The target is a hydrogenase expression/formation protein from Hyphomicrobiales.

Target sequence: MPSVLVRALSERARLPLIDETNIDAFLAPAAGEPDNAALFFTGDPSQRPEADDVAVVLPHILQAFQGRLRGAVVLRTAEDKLKARFNVVVMPSLAVTRRDQPVGVLGKIRDWSEYVEKISAWLAPDAPVMVPSGGPKVEITHAGKEIVR

Starting minibinder: GEEEEEEEDEIDLNDPREKFMVDLIEDFEEVLEEAKEDDDEDDEDEEDEELKSIMRSYKRAVGRYSKYISKRNKKKGEYFMERFLKIYDKYKNN

Structure prediction before any mutation:
């Protein structure tokens, strides 16, 4: 069960709750919405104090970027399914995207200046996009089976 | 001199670190007020645990980030901590 502070992110700060069924809709900005989003992966409740530290700070991170960054909380049931897509390897983490592409990850609780500096760099239009594992290499299992040579 | 620390005592809302601290402390009070909106009709022990959790987590956050302020300006760090504790003490005692 999520802590009161994690629940407050959706209940008070109005952040969407994300799982595999709605994440693509969330990451596709409507006209006028910013391209970038921060996805909060909270992790195991037994590590709750550190997730709570991030939960306290997250609304203020979003405010510091003045609507250039949308935020959401990833539901615990979806974290294992989504973490590889966004290069999340530790919990808690903030995964920052441009549309549906990951551009960076901040694991654990960080210094305030680190949040501002790294997220600012990732919001730049030319920030490099990270490709999740399993990206296109050679699609040898595509429509027809190819002869392995 | 030691008086150099006093020359930067005014809170600068154009400094992102100081604005963050102001907003964090204001958010603390708002979250506490919302948590206390519940009537006393339910299990008060569970409500007390939620309030304690909020207070502990904000105390950790304010302590963490006011410490970084204090490294630059000790009086500003003390100001933020004192401001937080005024709110904290008000809600600790109902």
């Amino acid at each position: 069960m999520p802590s009161v502070l994690v629940r407050a992110l959706s209940e008070r700060a109005r952040l969407p709750l994300i799982d595999e069924t709605n994440i693509d809709a969330f990451l596709a900005p409507a006209a006028g919405e910013p391209d970038n989003a921060a996805l909060f992966f909270t992790g195991d409740p037994s590590q709750r104090p550190e997730a709570d530290d991030v939960a306290v700070v997250l609304p203020h991170i979003l405010q510091a970027f003045q609507g250039r960054l949308r935020g959401a909380v990833v539901l615990r049931t979806a974290e294992d399914k989504l973490k590889a897509r966004f290069n999340v390897v530790v919990m808690p983490s903030l995964a920052v995207t441009r549309r549906d592409q990951p551009v960076g990850v901040l694991g654990k609780i960080r210094d305030w200046s680190e949040y501002v500096e790294k997220i600012s760099a990732w919001l730049a239009p030319d920030a490099p996009v990270m490709v999740p594992s399993g990206g296109p290499k050679v699609e040898i299992t595509h429509a027809g089976k190819e002869i392995v040579r | 001199g030691e008086e150099e620390e006093e020359e930067e005592d005014e809170i600068d809302l154009n400094d992102p670190r100081e604005k963050f601290m102001v907003d964090l402390i204001e958010d603390f009070e708002e979250v506490l007020e919302e948590a206390k909106e519940d009537d006393d009709e339910d299990d008060e022990d569970e409500e007390d645990e939620e309030l304690k959790s909020i207070m502990r987590s904000y105390k950790r956050a304010v302590g963490r980030y006011s410490k970084y302020i204090s490294k630059r300006n000790k009086k500003k760090g003390e100001y933020f901590m004192e401001r937080f504790l005024k709110i904290y003490d008000k809600y600790k005692n109902n």

All structures and outcomes described here are computed predictions, and none is an experimental measurement.

## Mutant 1

Q: What happens if the binder takes R to L at position 17, D to N at position 23 and R to I at position 64? In the starting design, our first baseline, R17 grazes target W112, D23 grazes target H60, and R64 forms a salt bridge with target D53 while resting against I109.

A: The mutant is predicted to bind far more weakly. L17 and N23 remain marginal, and I64 keeps the contact with target I109 but loses the bridge. That loss is the likeliest cause, though the substitutions come together.

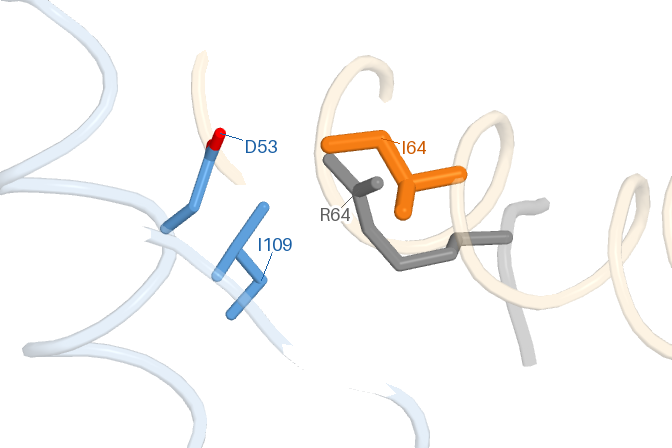
R to I at position 64 near target D53 and I109, with the old side chain gray, the new one orange and target residues blue. Dashes in these pictures mark polar contacts in a single prediction; the text follows the consensus of the predictions, so the two can differ.

## Mutant 2

Q: How about V to N at position 31, E to D at position 34 and Y to N at position 58? V31 and E34 lie against target R12, E34 also pairing with its charge, and Y58 covers target V56.

A: Far weaker binding is predicted. The mutant cannot be placed reliably on the target, so its contacts offer no explanation. Lost nonpolar surface and a shorter acid may both matter.

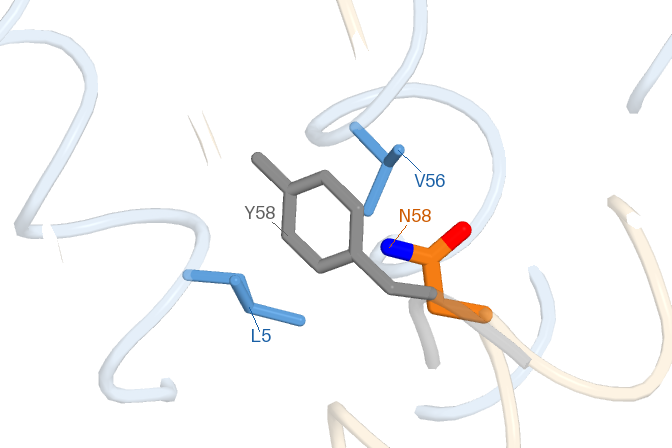
Y to N at position 58 near target L5 and V56, with the mutant laid onto the baseline's pose.

## Mutant 3

Q: What does R to W at position 64 do alone? The arginine reaches both D53 and I109 on the target.

A: This binder is predicted to bind far more weakly. W64 still meets target I109, but an uncharged ring cannot form a salt bridge with D53, and bulk apparently does not compensate.

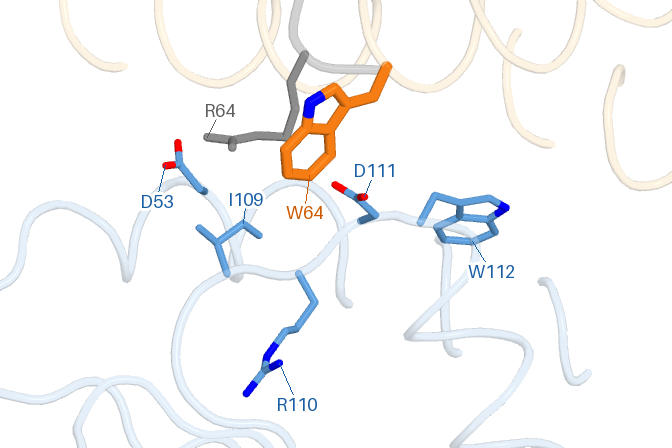
R to W at position 64, with target D53 and I109 through W112.

## Mutant 4

Q: Can the binder accept L to V at position 24, D to L at position 27 and I to A at position 54? L24 touches target H60, D27 hydrogen-bonds to that histidine and pairs with target R12, and I54 sits against target V4.

A: It is predicted to bind much more weakly, and no dependable bound arrangement emerges. Two nonpolar side chains shrink and a polar partner disappears, but the blame cannot be apportioned.

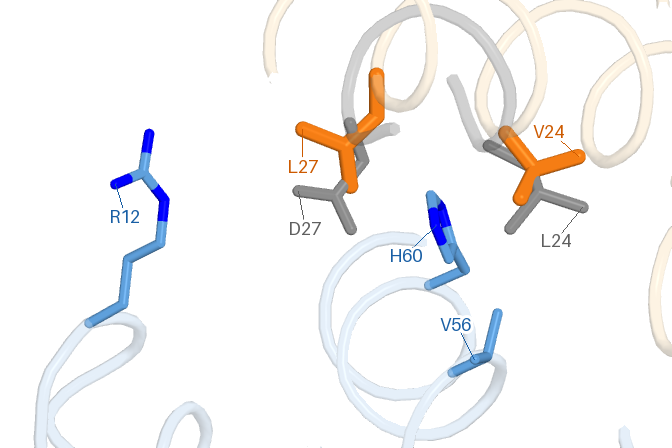
L to V at position 24 and D to L at position 27, with target R12, V56 and H60.

## Mutant 5

Q: What follows from F to E at position 20, E to A at position 34 and R to F at position 64? F20 nestles among target V57, H60 and W112, while E34 and R64 form salt bridges with target R12 and D53, respectively.

A: The prediction is far weaker binding. E20 hydrogen-bonds to target H60 and touches Q63, A34 has no lasting partner, and F64 meets target D111. Binder S53 and S57 gain hydrogen bonds, but binder Y65 loses several contacts. Giving up an aromatic contact and both bridges probably outweighs the gains.

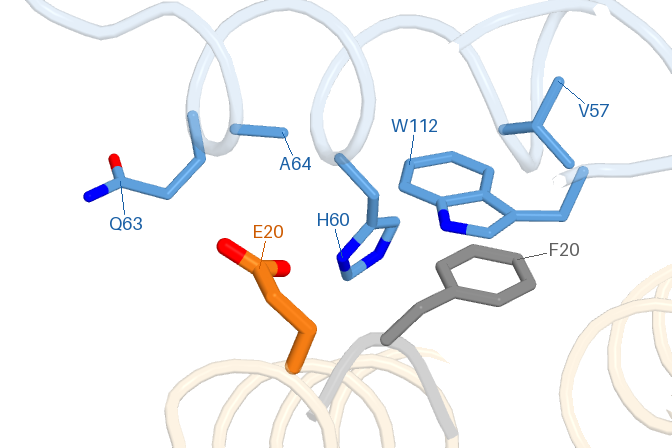
F to E at position 20, with target V57, H60, Q63 and W112.

## Mutant 6

Q: Does charge matter in D to N at position 27? The aspartate has a salt bridge to target R12, and both touches and hydrogen-bonds to target H60.

A: The mutant is predicted to bind more tightly and becomes the baseline. N27 hydrogen-bonds to target R12 and still lies against H60. The contacts do not readily explain the gain, though a neutral amide may cost less to remove from water.

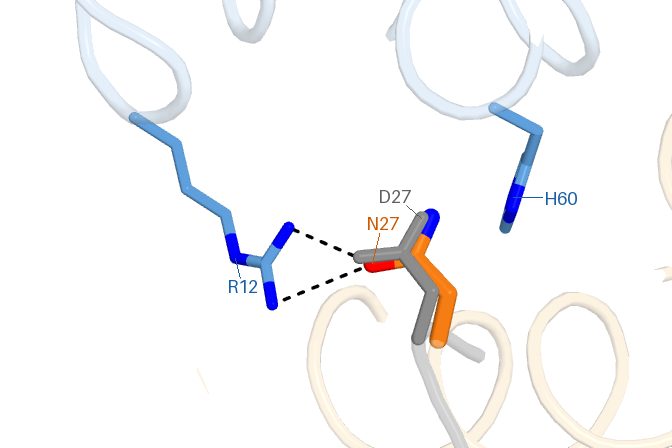
D to N at position 27, with target R12 and H60.

## Mutant 7

Q: What should we expect from F to W at position 20, A to T at position 61 and R to K at position 64? F20 contacts target V57, H60 and W112, A61 just brushes target V56, and R64 engages target D53 and I109.

A: Together they give far weaker predicted binding. W20 keeps the same partners and T61 reaches target D53, but K64 only skims target R110 and D111, and binder L24 leaves target H60. Positive charge alone may be insufficient at position 64, although the other substitutions could also be responsible.

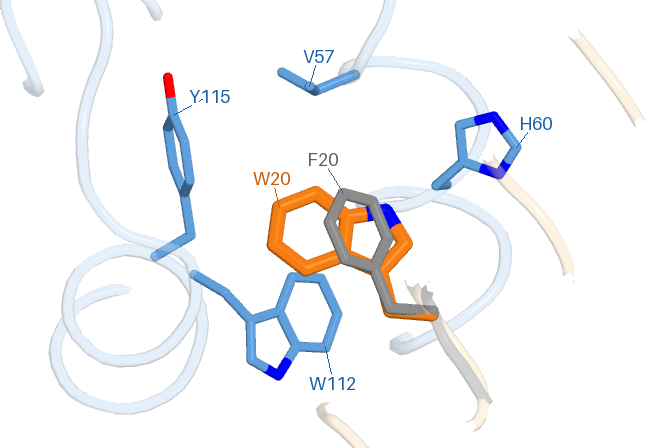
F to W at position 20, with target V57, H60, W112 and Y115.

## Mutant 8

Q: How does Y to A at position 65 fare? The tyrosine lies against target V57, D111 and W112 and hydrogen-bonds to the backbone of R110.

A: Predicted binding is about the same, and the baseline keeps Y65. A65 makes no persistent contact, while binder R60 settles against target D53. The contacts do not explain this tolerance: a well-connected residue can still be dispensable.

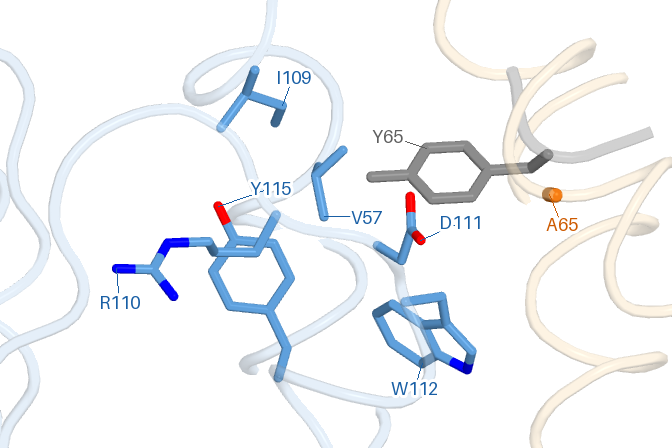
Y to A at position 65, with target V57, R110, D111 and W112.

## Mutant 9

Q: And R to F at position 64, replacing the arginine that bridges to target D53 and leans on I109?

A: The mutant is predicted to bind far more weakly. F64 rests against target I109 and R110, without the bridge. As with tryptophan, nonpolar contact seems a poor exchange for arginine's long, charged reach.

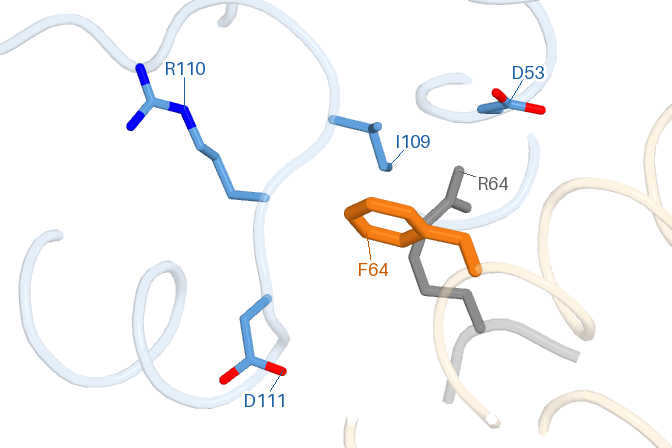
R to F at position 64, with target D53, I109, R110 and D111.

## Mutant 10

Q: What comes of Y to R at position 58, where the ring covers target V56?

A: Binding is predicted to be much weaker. R58 still touches target V56, but a flexible, charged side chain is probably a poorer cover for valine than an aromatic ring.

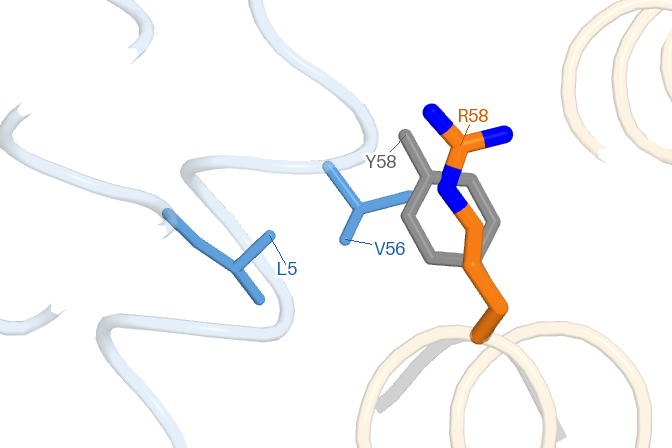
Y to R at position 58, with target L5 and V56.

## Mutant 11

Q: What does added bulk do in I to W at position 54? In the current baseline, the isoleucine meets target V4 and L5.

A: This mutant is predicted to bind far more weakly. W54 retains both partners, and binder L24 and A61 even gain contact with target V56. The contacts leave the result unexplained; perhaps the large ring fits awkwardly.

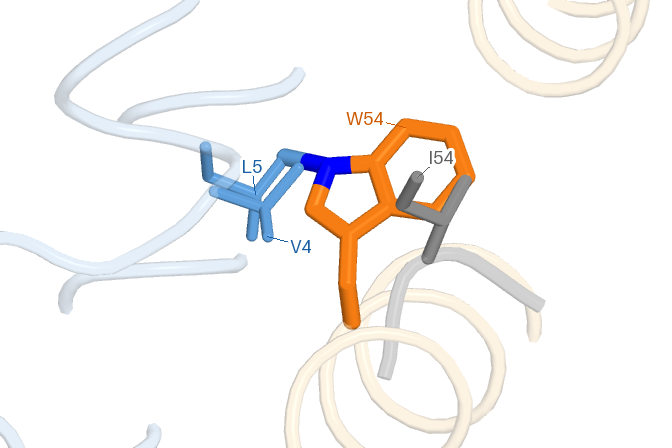
I to W at position 54, with target V4 and L5.

## Mutant 12

Q: Where does F to D at position 20 lead? The phenylalanine sits among target V57, H60 and W112.

A: It leads to weaker predicted binding. D20 touches and hydrogen-bonds to target H60 but abandons V57 and W112. Other contacts shift, with binder N27 leaving target H60 and binder Y68 reaching target W112 and S113. A small acid likely covers this largely nonpolar patch poorly.

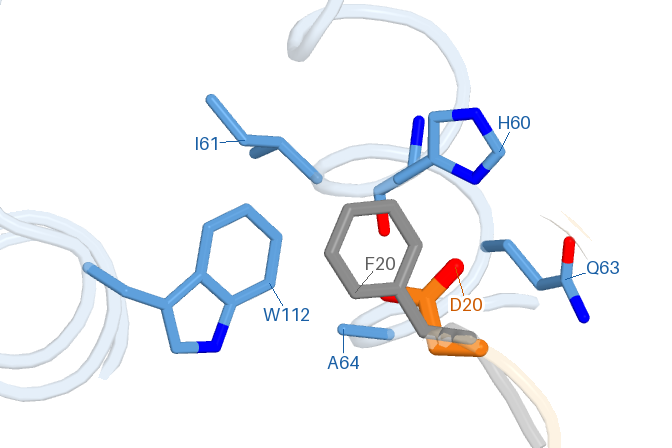
F to D at position 20 near target H60, Q63 and W112, with the old binder laid onto the new pose.

## Mutant 13

Q: Does E to L at position 46 make a difference? The glutamate has no regular partner on the target.

A: Predicted binding is essentially unchanged, and the baseline stands. L46 finds no partner either, so the position probably lies outside the working interface.

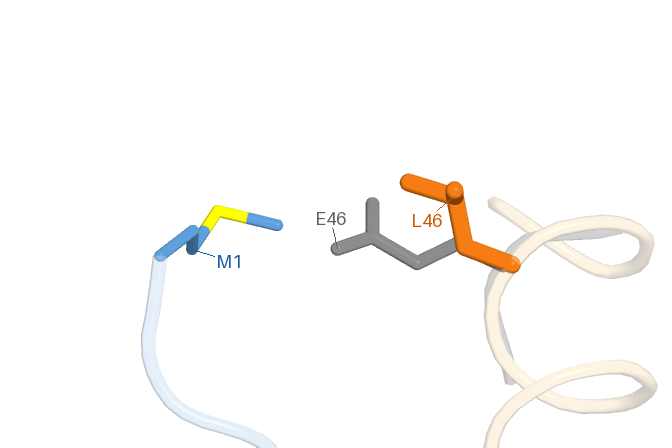
E to L at position 46, with target M1.

## Mutant 14

Q: What about S to E at position 53, where the serine only brushes target L5 and D52?

A: The binder is predicted to bind more tightly, and this becomes the baseline. E53 reaches target V4 and L5 and forms a salt bridge with R48, while binder P16 regains a backbone hydrogen bond to target W112. These gains appear to outweigh the like charge of nearby target D52.

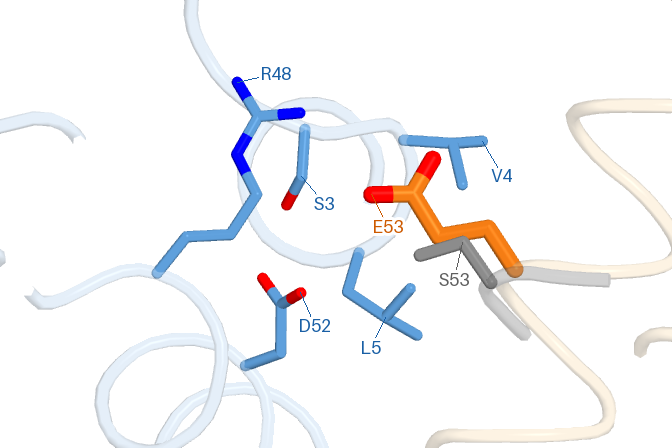
S to E at position 53, with target V4, L5, R48 and D52.

## Mutant 15

Q: How does the binder respond to E to P at position 53? The glutamate touches target V4 and L5, pairs with R48 and lies near D52.

A: It is predicted to bind far more weakly. P53 merely grazes target L5, the bridge is gone, and binder E50 loses target V4. Proline, lacking a backbone amide hydrogen, may also distort this helix.

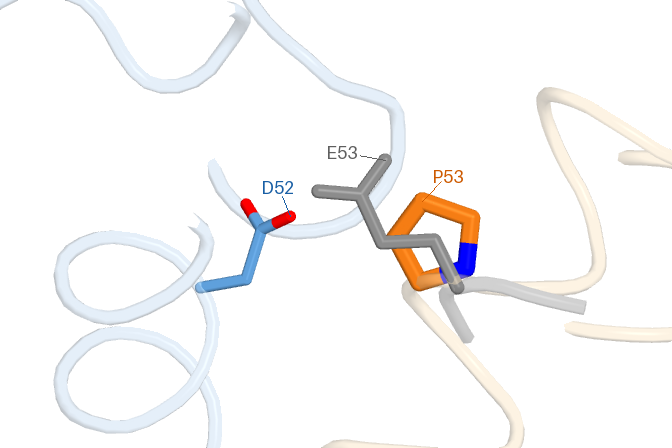
E to P at position 53 near target D52, with the old binder laid onto the new pose.

## Mutant 16

Q: What results from P to S at position 16, K to R at position 52 and Y to E at position 68? The P16 backbone hydrogen-bonds to target W112, K52 has no stable partner, and Y68 rests against target D111.

A: The combination is predicted to bind more tightly and is kept. S16 adds a hydrogen bond to target W112, which binder R17 now also touches, while R52 stays unengaged. E68 hydrogen-bonds to the backbone of target W112 and S113 and to the S113 side chain, despite the nearby negative D111. An acid suits the exposed backbone amides at the start of a helix, but no single substitution can be credited.

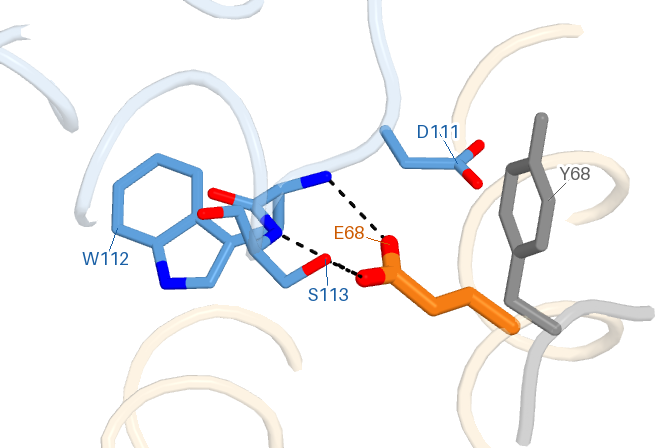
Y to E at position 68, with target D111, W112 and S113.

## What this target wants

The best design is mutant 16: GEEEEEEEDEIDLNDSREKFMVDLIENFEEVLEEAKEDDDEDDEDEEDEELREIMRSYKRAVGRYSKEISKRNKKKGEYFMERFLKIYDKYKNN

It carries S16, N27, R52, E53 and E68, and is predicted to bind far more tightly than the start, with a confidently modelled interface.

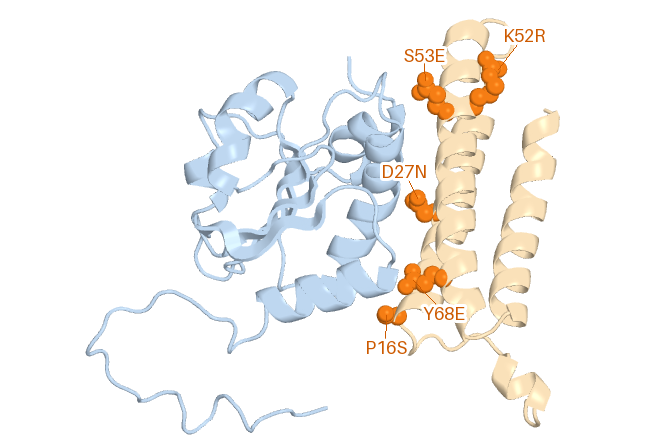
The final complex, with the target pale blue, the binder pale orange and side chains that differ from the start as orange spheres.

The predictions favor well-fitted nonpolar side chains: F20 against target V57, H60 and W112, Y58 over target V56, and the moderately sized I54 beside target V4 and L5. They also favor arginine at position 64. Its bridge to target D53 is a plausible reason, although in the final complex R64 keeps only target I109, and binder R60 pairs with D53.

Around these, the predictions favor neutral N27 beside target H60 and glutamate at position 53, though its bridge to target R48 is not evident in the final complex. S16 and E68, favored within a combination, supply hydrogen bonds around target W112. Binder E30 and E34 pair with target R12, E50 with target R7 and K71 with target D111, but none is tested alone.

Alanine at position 65 and leucine at position 46 make little predicted difference. The substitutions to avoid are an acid at position 20, proline at 53, tryptophan at 54, arginine at 58 and a nonpolar side chain at 64.